Researcher: The surface this minibinder covers, on a DinB family protein, takes in an arginine-rich first helix, a later helix and the C-terminal tail.

The target is: MNDLLRRRLARANVLYLDLVDALTAEQLGSHLASTPSDTLGHQLWCVLGARESYPKAARAGEWQGFTSPVTAAETTDAAALRAAFEQTASDVDDWVAGLDAGDEASFSYVLALLEHETQHHGQLIRFLYGNGIARPQSWQQQYALDEDF

The starting binder is: SKEEKLEKKLKELEKAAAKIKKENPGDEEVLDEFFNEVDKVAVQAIKSFSEEEYIGARSRFIKIYIRLFKR

Predicted complex (target, then binder):
Amino acid sequence: MNDLLRRRLARANVLYLDLVDALTAEQLGSHLASTPSDTLGHQLWCVLGARESYPKAARAGEWQGFTSPVTAAETTDAAALRAAFEQTASDVDDWVAGLDAGDEASFSYVLALLEHETQHHGQLIRFLYGNGIARPQSWQQQYALDEDF
Amino acid sequence: SKEEKLEKKLKELEKAAAKIKKENPGDEEVLDEFFNEVDKVAVQAIKSFSEEEYIGARSRFIKIYIRLFKR
């Protein structure tokens, strides 16, 4: 199970790196037009924060609050975001690799983290379509975005 | 309707999860392929529905993941 979850987390991280590499600072600062909302970059701030918060909660046995390794200013800085995705992906991989196979509580937090990342993948796709931004090829392939529901 | 399509997809996934748990529990390649399918359906639902409409389905997706990792 550790290896399966590590592969899935690594696959999700490749998608984020491809996205950050494809976006400008202006696009990272874009909103979904219909309501006051988080920017695209703030969505990524939330993803990065969860990668710290779920391991922390697993170690404590309960939720410990939420912070992010990037600042509000860094949410439009592609280089800062990319570095944070690489660092947090490494930290999460080390965490999951070190889990005892019988630690079902910690695996439940890993599943919650993966679900949180999938949810943000869907929300980011909405932002990309809503702002007329091309989806990276890896996202098109991963989610079959050229198909109807 | 899109709601009926989502319900049909969820029932198919739940049935497939039950089969995997019975026949292939802990088979990481089978689980990885199945979770890729679950993720595609979830992302398509998020893309197609308002956040409010999707929240009603979210618990079912979460239960599919948890069901296959528990025990």
């Amino acid at each position: 199970m550790n290896d399966l979850l590590r592969r899935r987390l690594a696959r999700a991280n490749v998608l984020y790196l491809d996205l950050v590499d494809a976006l400008t600072a202006e696009q990272l600062g874009s909103h979904l037009a219909s309501t006051p909302s988080d920017t695209l970059g703030h969505q990524l701030w939330c993803v990065l924060g969860a990668r710290e918060s779920y391991p922390k909660a697993a170690r404590a046995g309960e939720w410990q609050g939420f912070t992010s390794p990037v600042t509000a200013a860094e949410t439009t800085d592609a280089a800062a975001l990319r570095a944070a995705f690489e660092q947090t992906a490494s930290d999460v991989d080390d965490w999951v690799a070190g889990l005892d196979a019988g630690d079902e509580a910690s695996f439940s937090y890993v599943l919650a983290l993966l679900e949180h990342e999938t949810q943000h993948h869907g929300q980011l796709i909405r932002f990309l379509y809503g702002n007329g931004i091309a989806r990276p090829q890896s996202w098109q392939q991963q989610y079959a975005l050229d198909e109807d529901f | 309707s899109k709601e009926e399509k989502l319900e049909k997809k969820l029932k198919e996934l739940e049935k497939a999860a039950a089969k995997i748990k019975k026949e292939n529990p802990g088979d990481e390649e089978v689980l990885d392929e199945f979770f890729n399918e679950v993720d595609k359906v979830a992302v398509q639902a998020i893309k197609s529905f308002s956040e409010e409409e999707y929240i009603g389905a979210r618990s079912r997706f979460i239960k599919i993941y948890i069901r296959l990792f528990k025990r």

Modeller: All structures and binding outcomes here are computed, not measured. The binder's second helix makes most of the contacts, flanked by its first and third. Each binder mutant is compared with the baseline, the best design so far, and its swaps carry forward only if it improves on that.

Researcher: How do glycine 26 to isoleucine and aspartate 39 to threonine change binding?

Modeller: They erode predicted binding. Asp39 forms a salt bridge with target Arg8 and rests against Thr118, whereas neutral threonine meets target Tyr143 instead. Losing that charge pair may be the cost, though loop position 26 also gives up a faint contact with target Met1.

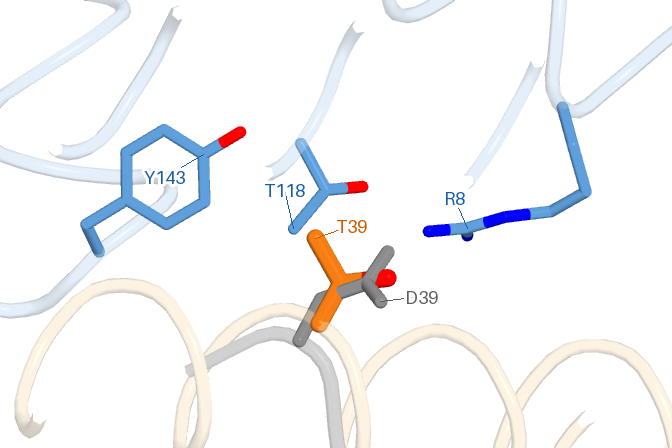
Aspartate 39 to threonine, old side chain gray and new orange, with target Arg8, Thr118 and Tyr143 in blue. Only one of the repeated predictions is pictured each time, with dashes for its possible hydrogen bonds; some don't hold up in repeat predictions, and the text doesn't count them.

Researcher: How would glycine 26 to isoleucine with leucine 31 to methionine change the interaction?

Modeller: It would weaken greatly, with no reliable bound arrangement predicted. Leu31 normally nestles against target Met1 and Leu4. Methionine may fit less well, or the loop may need glycine's flexibility.

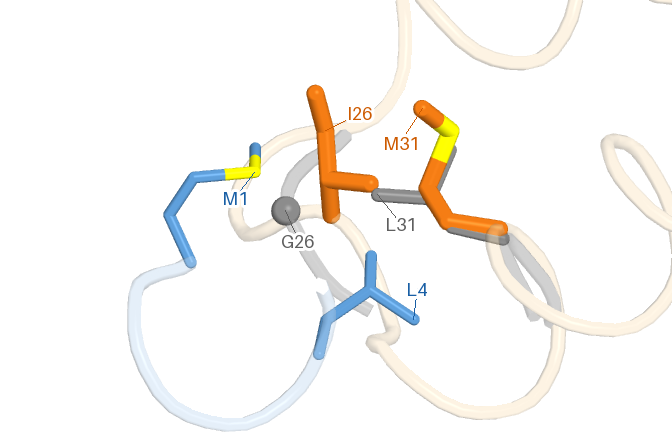
Leucine 31 to methionine and glycine 26 to isoleucine, with target Met1 and Leu4.

Researcher: Could leucine 31 to tryptophan and valine 43 to glutamate give a tighter hold?

Modeller: No, a far looser predicted hold, and the binder's placement becomes uncertain. Tryptophan may crowd target Met1 and Leu4, while glutamate could bury a charge where Val43 meets target Gly122 and Tyr143.

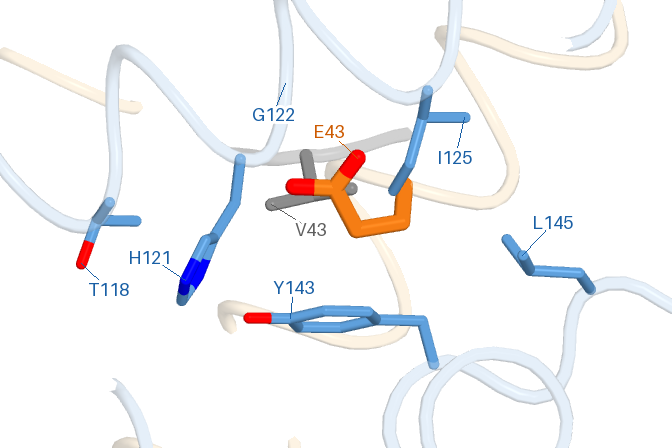
Valine 43 to glutamate, with target Gly122, Ile125 and Tyr143.

Researcher: Would aspartate 32 to glycine and isoleucine 66 to valine help or hurt?

Modeller: Hurt badly, in the prediction, leaving no trustworthy complex. Asp32 pairs with target Arg8 and Arg11; glycine removes that charge and tends to destabilize helices. Ile66 only grazes target Leu111, but its share cannot be separated.

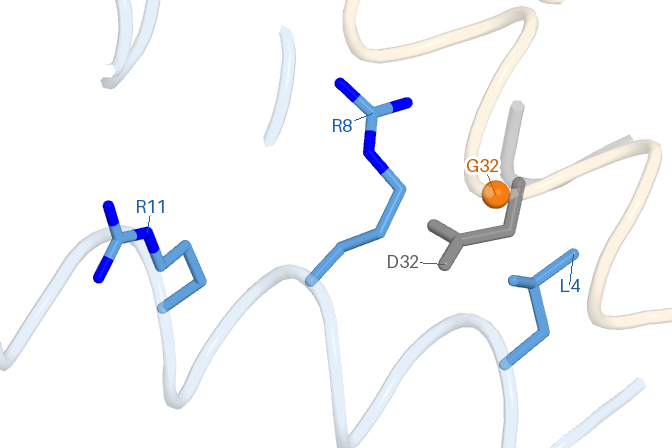
Aspartate 32 to glycine, with target Leu4, Arg8 and Arg11.

Researcher: What is the expected affinity change for lysine 40 to isoleucine with phenylalanine 69 to leucine?

Modeller: None to speak of. Position 40 keeps target Tyr143 but loses Gln142, and position 69 keeps target Met1 and Leu111 but loses Leu5. The remaining nonpolar contact apparently suffices.

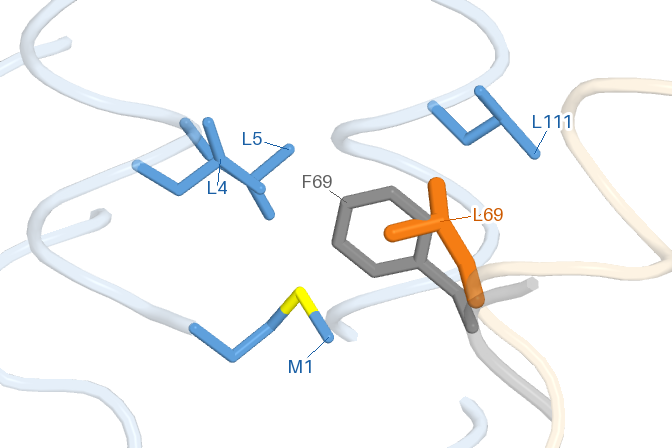
Phenylalanine 69 to leucine, with target Met1, Leu5 and Leu111.

Researcher: What do phenylalanine 49 to tyrosine and arginine 58 to histidine do to binding?

Modeller: They reduce modelled binding. Arg58's salt bridge to target Glu115 becomes a hydrogen bond from the shorter, mostly neutral histidine. Position 49 loses its backbone hydrogen bond to target Arg126 and its contact with target Phe149.

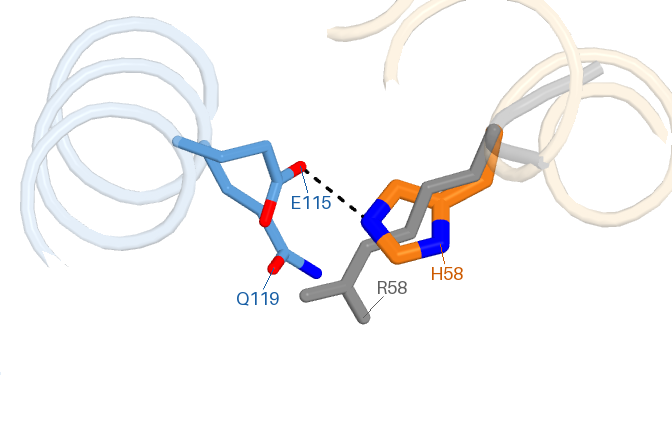
Arginine 58 to histidine, with target Glu115 and Gln119.

Researcher: How would valine 43 to isoleucine and serine 50 to aspartate alter the interaction?

Modeller: They are predicted to weaken it. The larger Ile43 keeps target Tyr143 but trades Gly122 for His121 and Ile125, perhaps nudging the binder's helix aside. Asp50, like serine, only brushes target Arg126, forming no salt bridge.

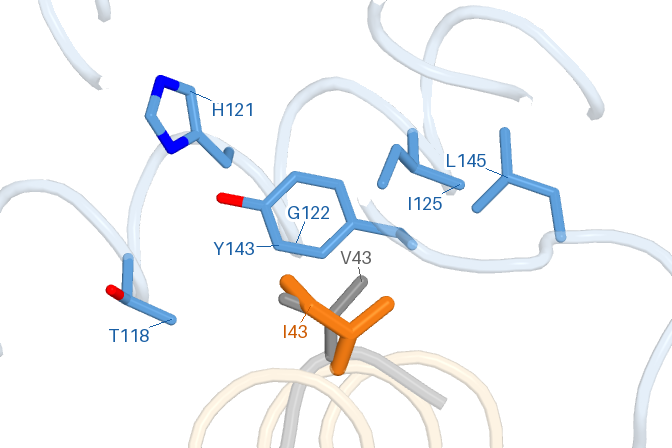
Valine 43 to isoleucine, with target His121, Gly122, Ile125 and Tyr143.

Researcher: Could asparagine 36 to aspartate and lysine 47 to isoleucine tighten the hold?

Modeller: Yes, a much tighter predicted hold. Position 36 exchanges hydrogen bonds to target Arg8 and Arg11 for a salt bridge with Arg8. Where Lys47 lies against target Ile125 and Tyr129, isoleucine settles onto Gly122, Ile125 and Arg126, plausibly fitting better while removing a positive charge near an arginine. Both swaps enter the baseline.

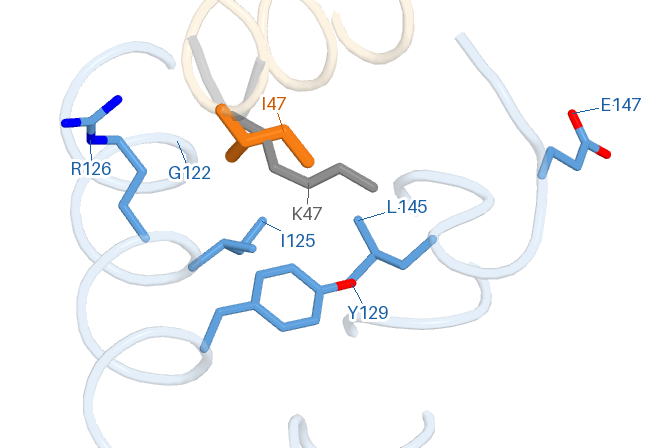
Lysine 47 to isoleucine, with target Gly122, Ile125, Arg126 and Tyr129.

Researcher: Would valine 41 to proline and isoleucine 62 to valine help or hurt?

Modeller: Hurt, according to the prediction. Their own contacts don't explain it: position 41 still skims target Phe149, and 62 still meets target Glu115. Proline may distort the binder's second helix.

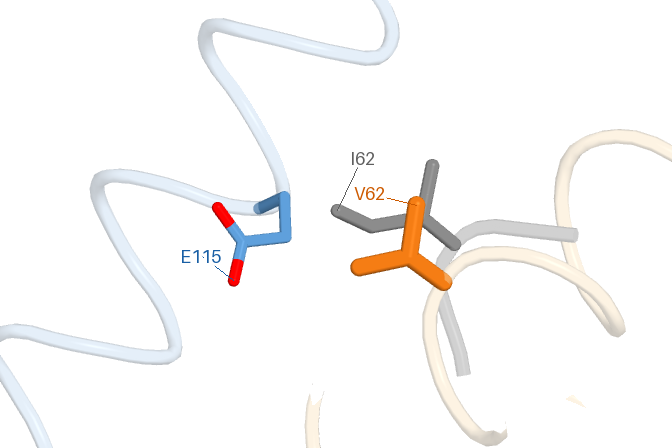
Isoleucine 62 to valine, with target Glu115.

Researcher: What affinity change is expected from leucine 6 to glycine and alanine 42 to tyrosine?

Modeller: A decrease. Ala42 hardly reaches target Thr118, while tyrosine contacts Thr118 and Gln119 and hydrogen-bonds to Glu115. But Gly6 loses target Phe149, and binder Ile46 and Phe49 lose backbone hydrogen bonds to target Arg126, which may outweigh those gains.

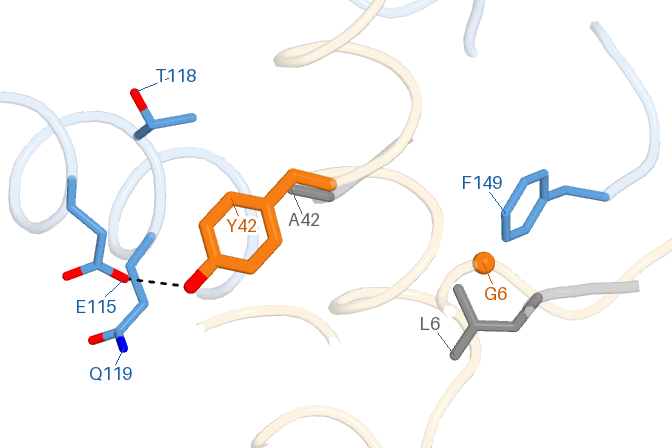
Alanine 42 to tyrosine and leucine 6 to glycine, with target Glu115, Thr118, Gln119 and Phe149.

Researcher: Briefly, how do valine 43 to isoleucine and phenylalanine 49 to asparagine change binding?

Modeller: They erode computed binding. Small, polar Asn49 lets go of target Arg126 and Phe149. Ile43 again leaves target Gly122, this time for Thr118 and His121. Either swap could be responsible.

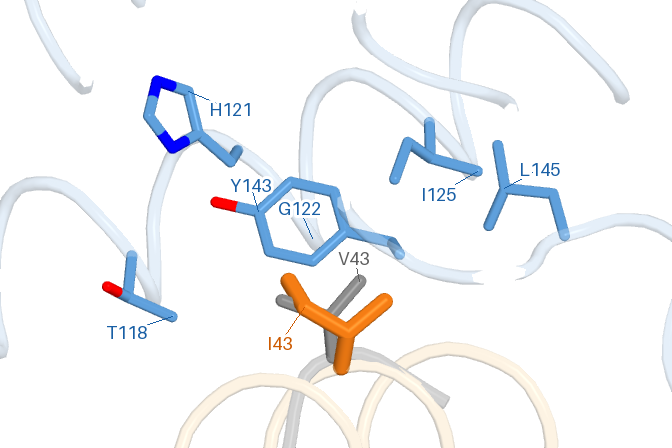
Valine 43 to isoleucine, with target Thr118, His121, Gly122 and Tyr143.

Researcher: How would isoleucine 46 to alanine and phenylalanine 69 to alanine affect the interaction?

Modeller: They would be expected to weaken it. Ala46 stays against target Gln119 and Gly122, its backbone hydrogen bond moving from Arg126 to Gln123. Ala69 loses target Leu5. Both alanines probably bury less surface.

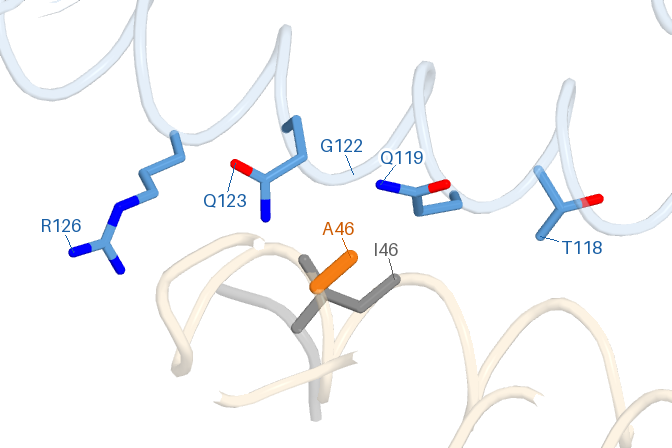
Isoleucine 46 to alanine, with target Gln119, Gly122, Gln123 and Arg126.

Researcher: Could isoleucine 55 to glutamine and alanine 57 to valine give a tighter hold?

Modeller: Yes, a tighter modelled hold, and both join the baseline. Neither old residue touches the target consistently, nor does Val57, and Gln55 only grazes target Gln119. Binder Ser48 gains contact with target Phe149, but the contacts offer no clear explanation.

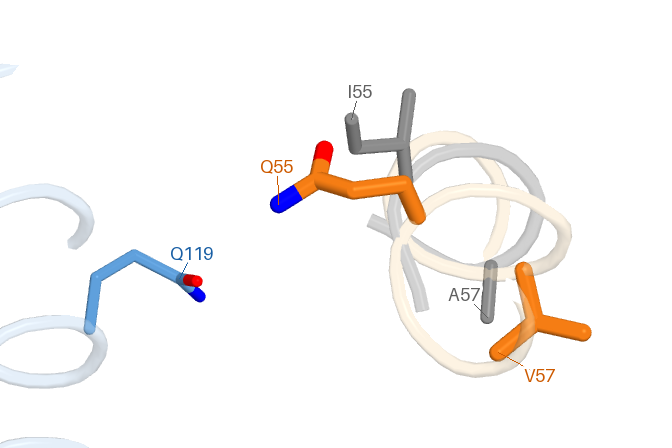
Isoleucine 55 to glutamine and alanine 57 to valine, with target Gln119.

Researcher: Would aspartate 36 to asparagine and serine 50 to alanine help or hurt?

Modeller: Neither, really, as predicted, so the baseline stands. Asn36 replaces the salt bridge to target Arg8 with a hydrogen bond, and Ala50 drops a marginal contact with target Arg126. The charge at 36 seems dispensable in this combination.

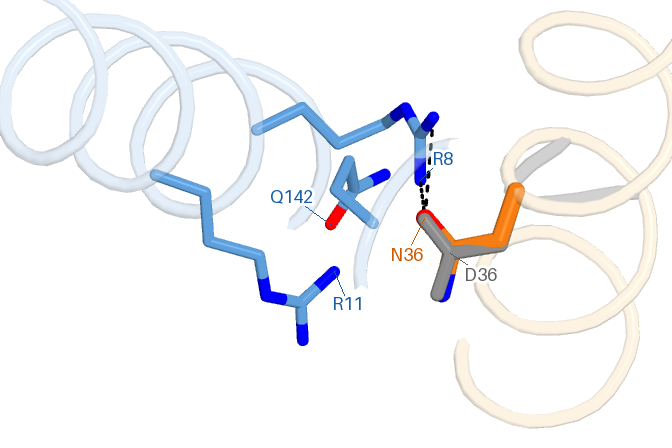
Aspartate 36 to asparagine, with target Arg8, Arg11 and Gln142.

Researcher: What is the expected affinity change for alanine 42 to isoleucine with tyrosine 65 to leucine?

Modeller: A decrease. Both make firmer contact than before, Ile42 with target Thr118 and Leu65 with target Leu111. Yet hydrogen bonds from binder Gln44 to target Tyr143 and binder Ile46 to target Arg126 disappear. Bulk at 42 may shift the helix.

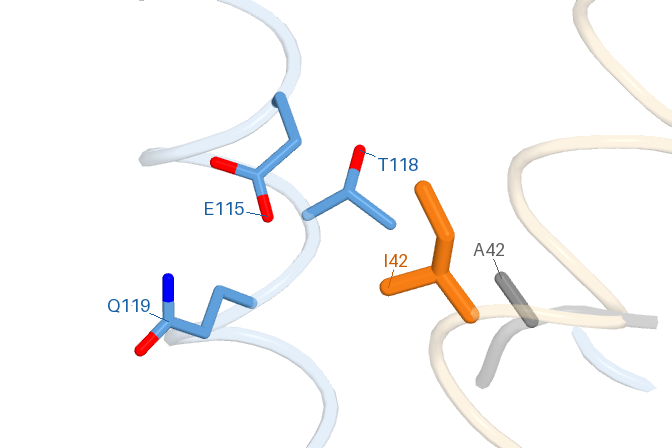
Alanine 42 to isoleucine, with target Glu115, Thr118 and Gln119.

Researcher: Would phenylalanine 35 to lysine and valine 43 to alanine make the binder better?

Modeller: Probably not; predicted binding looks far worse. Phe35 lies against target Leu4 and Arg8, whereas lysine loses Leu4 and brings a positive charge beside Arg8, probably repelling it. Ala43 keeps target Tyr143 but offers less surface.

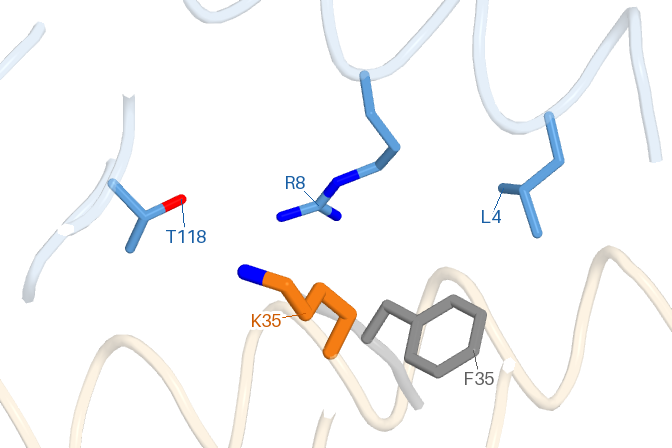
Phenylalanine 35 to lysine, with target Leu4, Arg8 and Thr118.

Researcher: How do aspartate 36 to glutamate and isoleucine 47 to glutamate change binding?

Modeller: They sharply erode predicted binding. The longer Glu36 abandons target Arg8 for a hydrogen bond to Gln142, and binder Asp32 loses its salt bridge to that arginine too. Glu47 leaves target Gly122 and lies against Ile125, Arg126 and Tyr129, possibly burying its charge without a salt bridge to compensate.

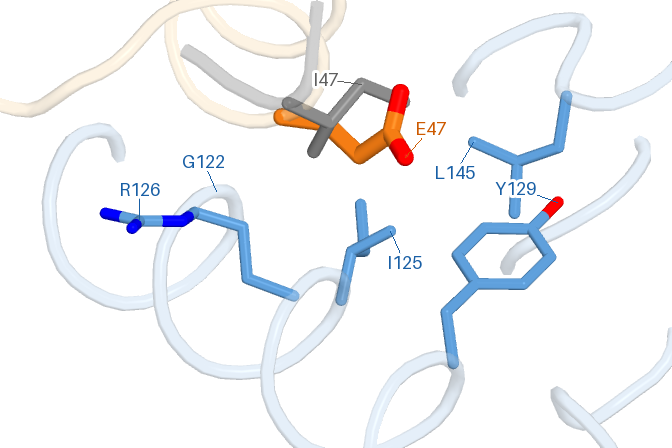
Isoleucine 47 to glutamate, with target Gly122, Ile125, Arg126 and Tyr129.

Researcher: Which design is best overall?

Modeller: The one combining asparagine 36 to aspartate, lysine 47 to isoleucine, isoleucine 55 to glutamine and alanine 57 to valine. It is predicted to bind far better than the start, with a confidently modelled interface.

Its sequence is: SKEEKLEKKLKELEKAAAKIKKENPGDEEVLDEFFDEVDKVAVQAIISFSEEEYQGVRSRFIKIYIRLFKR

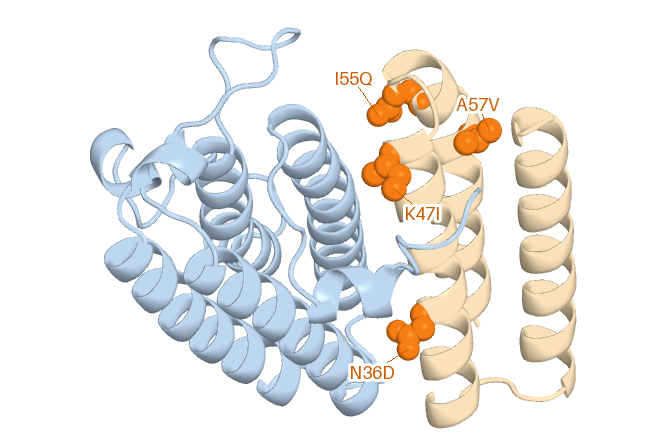
The final complex, target pale blue and binder pale orange, with side chains that differ from the start as orange spheres.

Researcher: What does this target want from a binder?

Modeller: The predictions favor acidic side chains facing target Arg7, Arg8 and Arg11: binder Glu28, Asp32 and Asp39, with aspartate or asparagine at 36. Binder Arg58 supplies the opposite charge for target Glu115.

They also favor nonpolar binder residues: Leu31, Phe35 and phenylalanine or leucine at 69 against the target's N-terminal end, Val43 on target Tyr143, Ile46 and Ile47 over target Gly122, and Leu6 and Phe49 around target Phe149. Hydrogen bonds to target Arg126 and the Tyr143 backbone look worth preserving.

Because the swaps come in pairs, advice on single positions is inference. Still, the predictions argue against positive charge at binder position 35, glutamate at 36, 43 or 47, extra bulk at 26, 42 or 43, and glycine or proline within the contacting helices.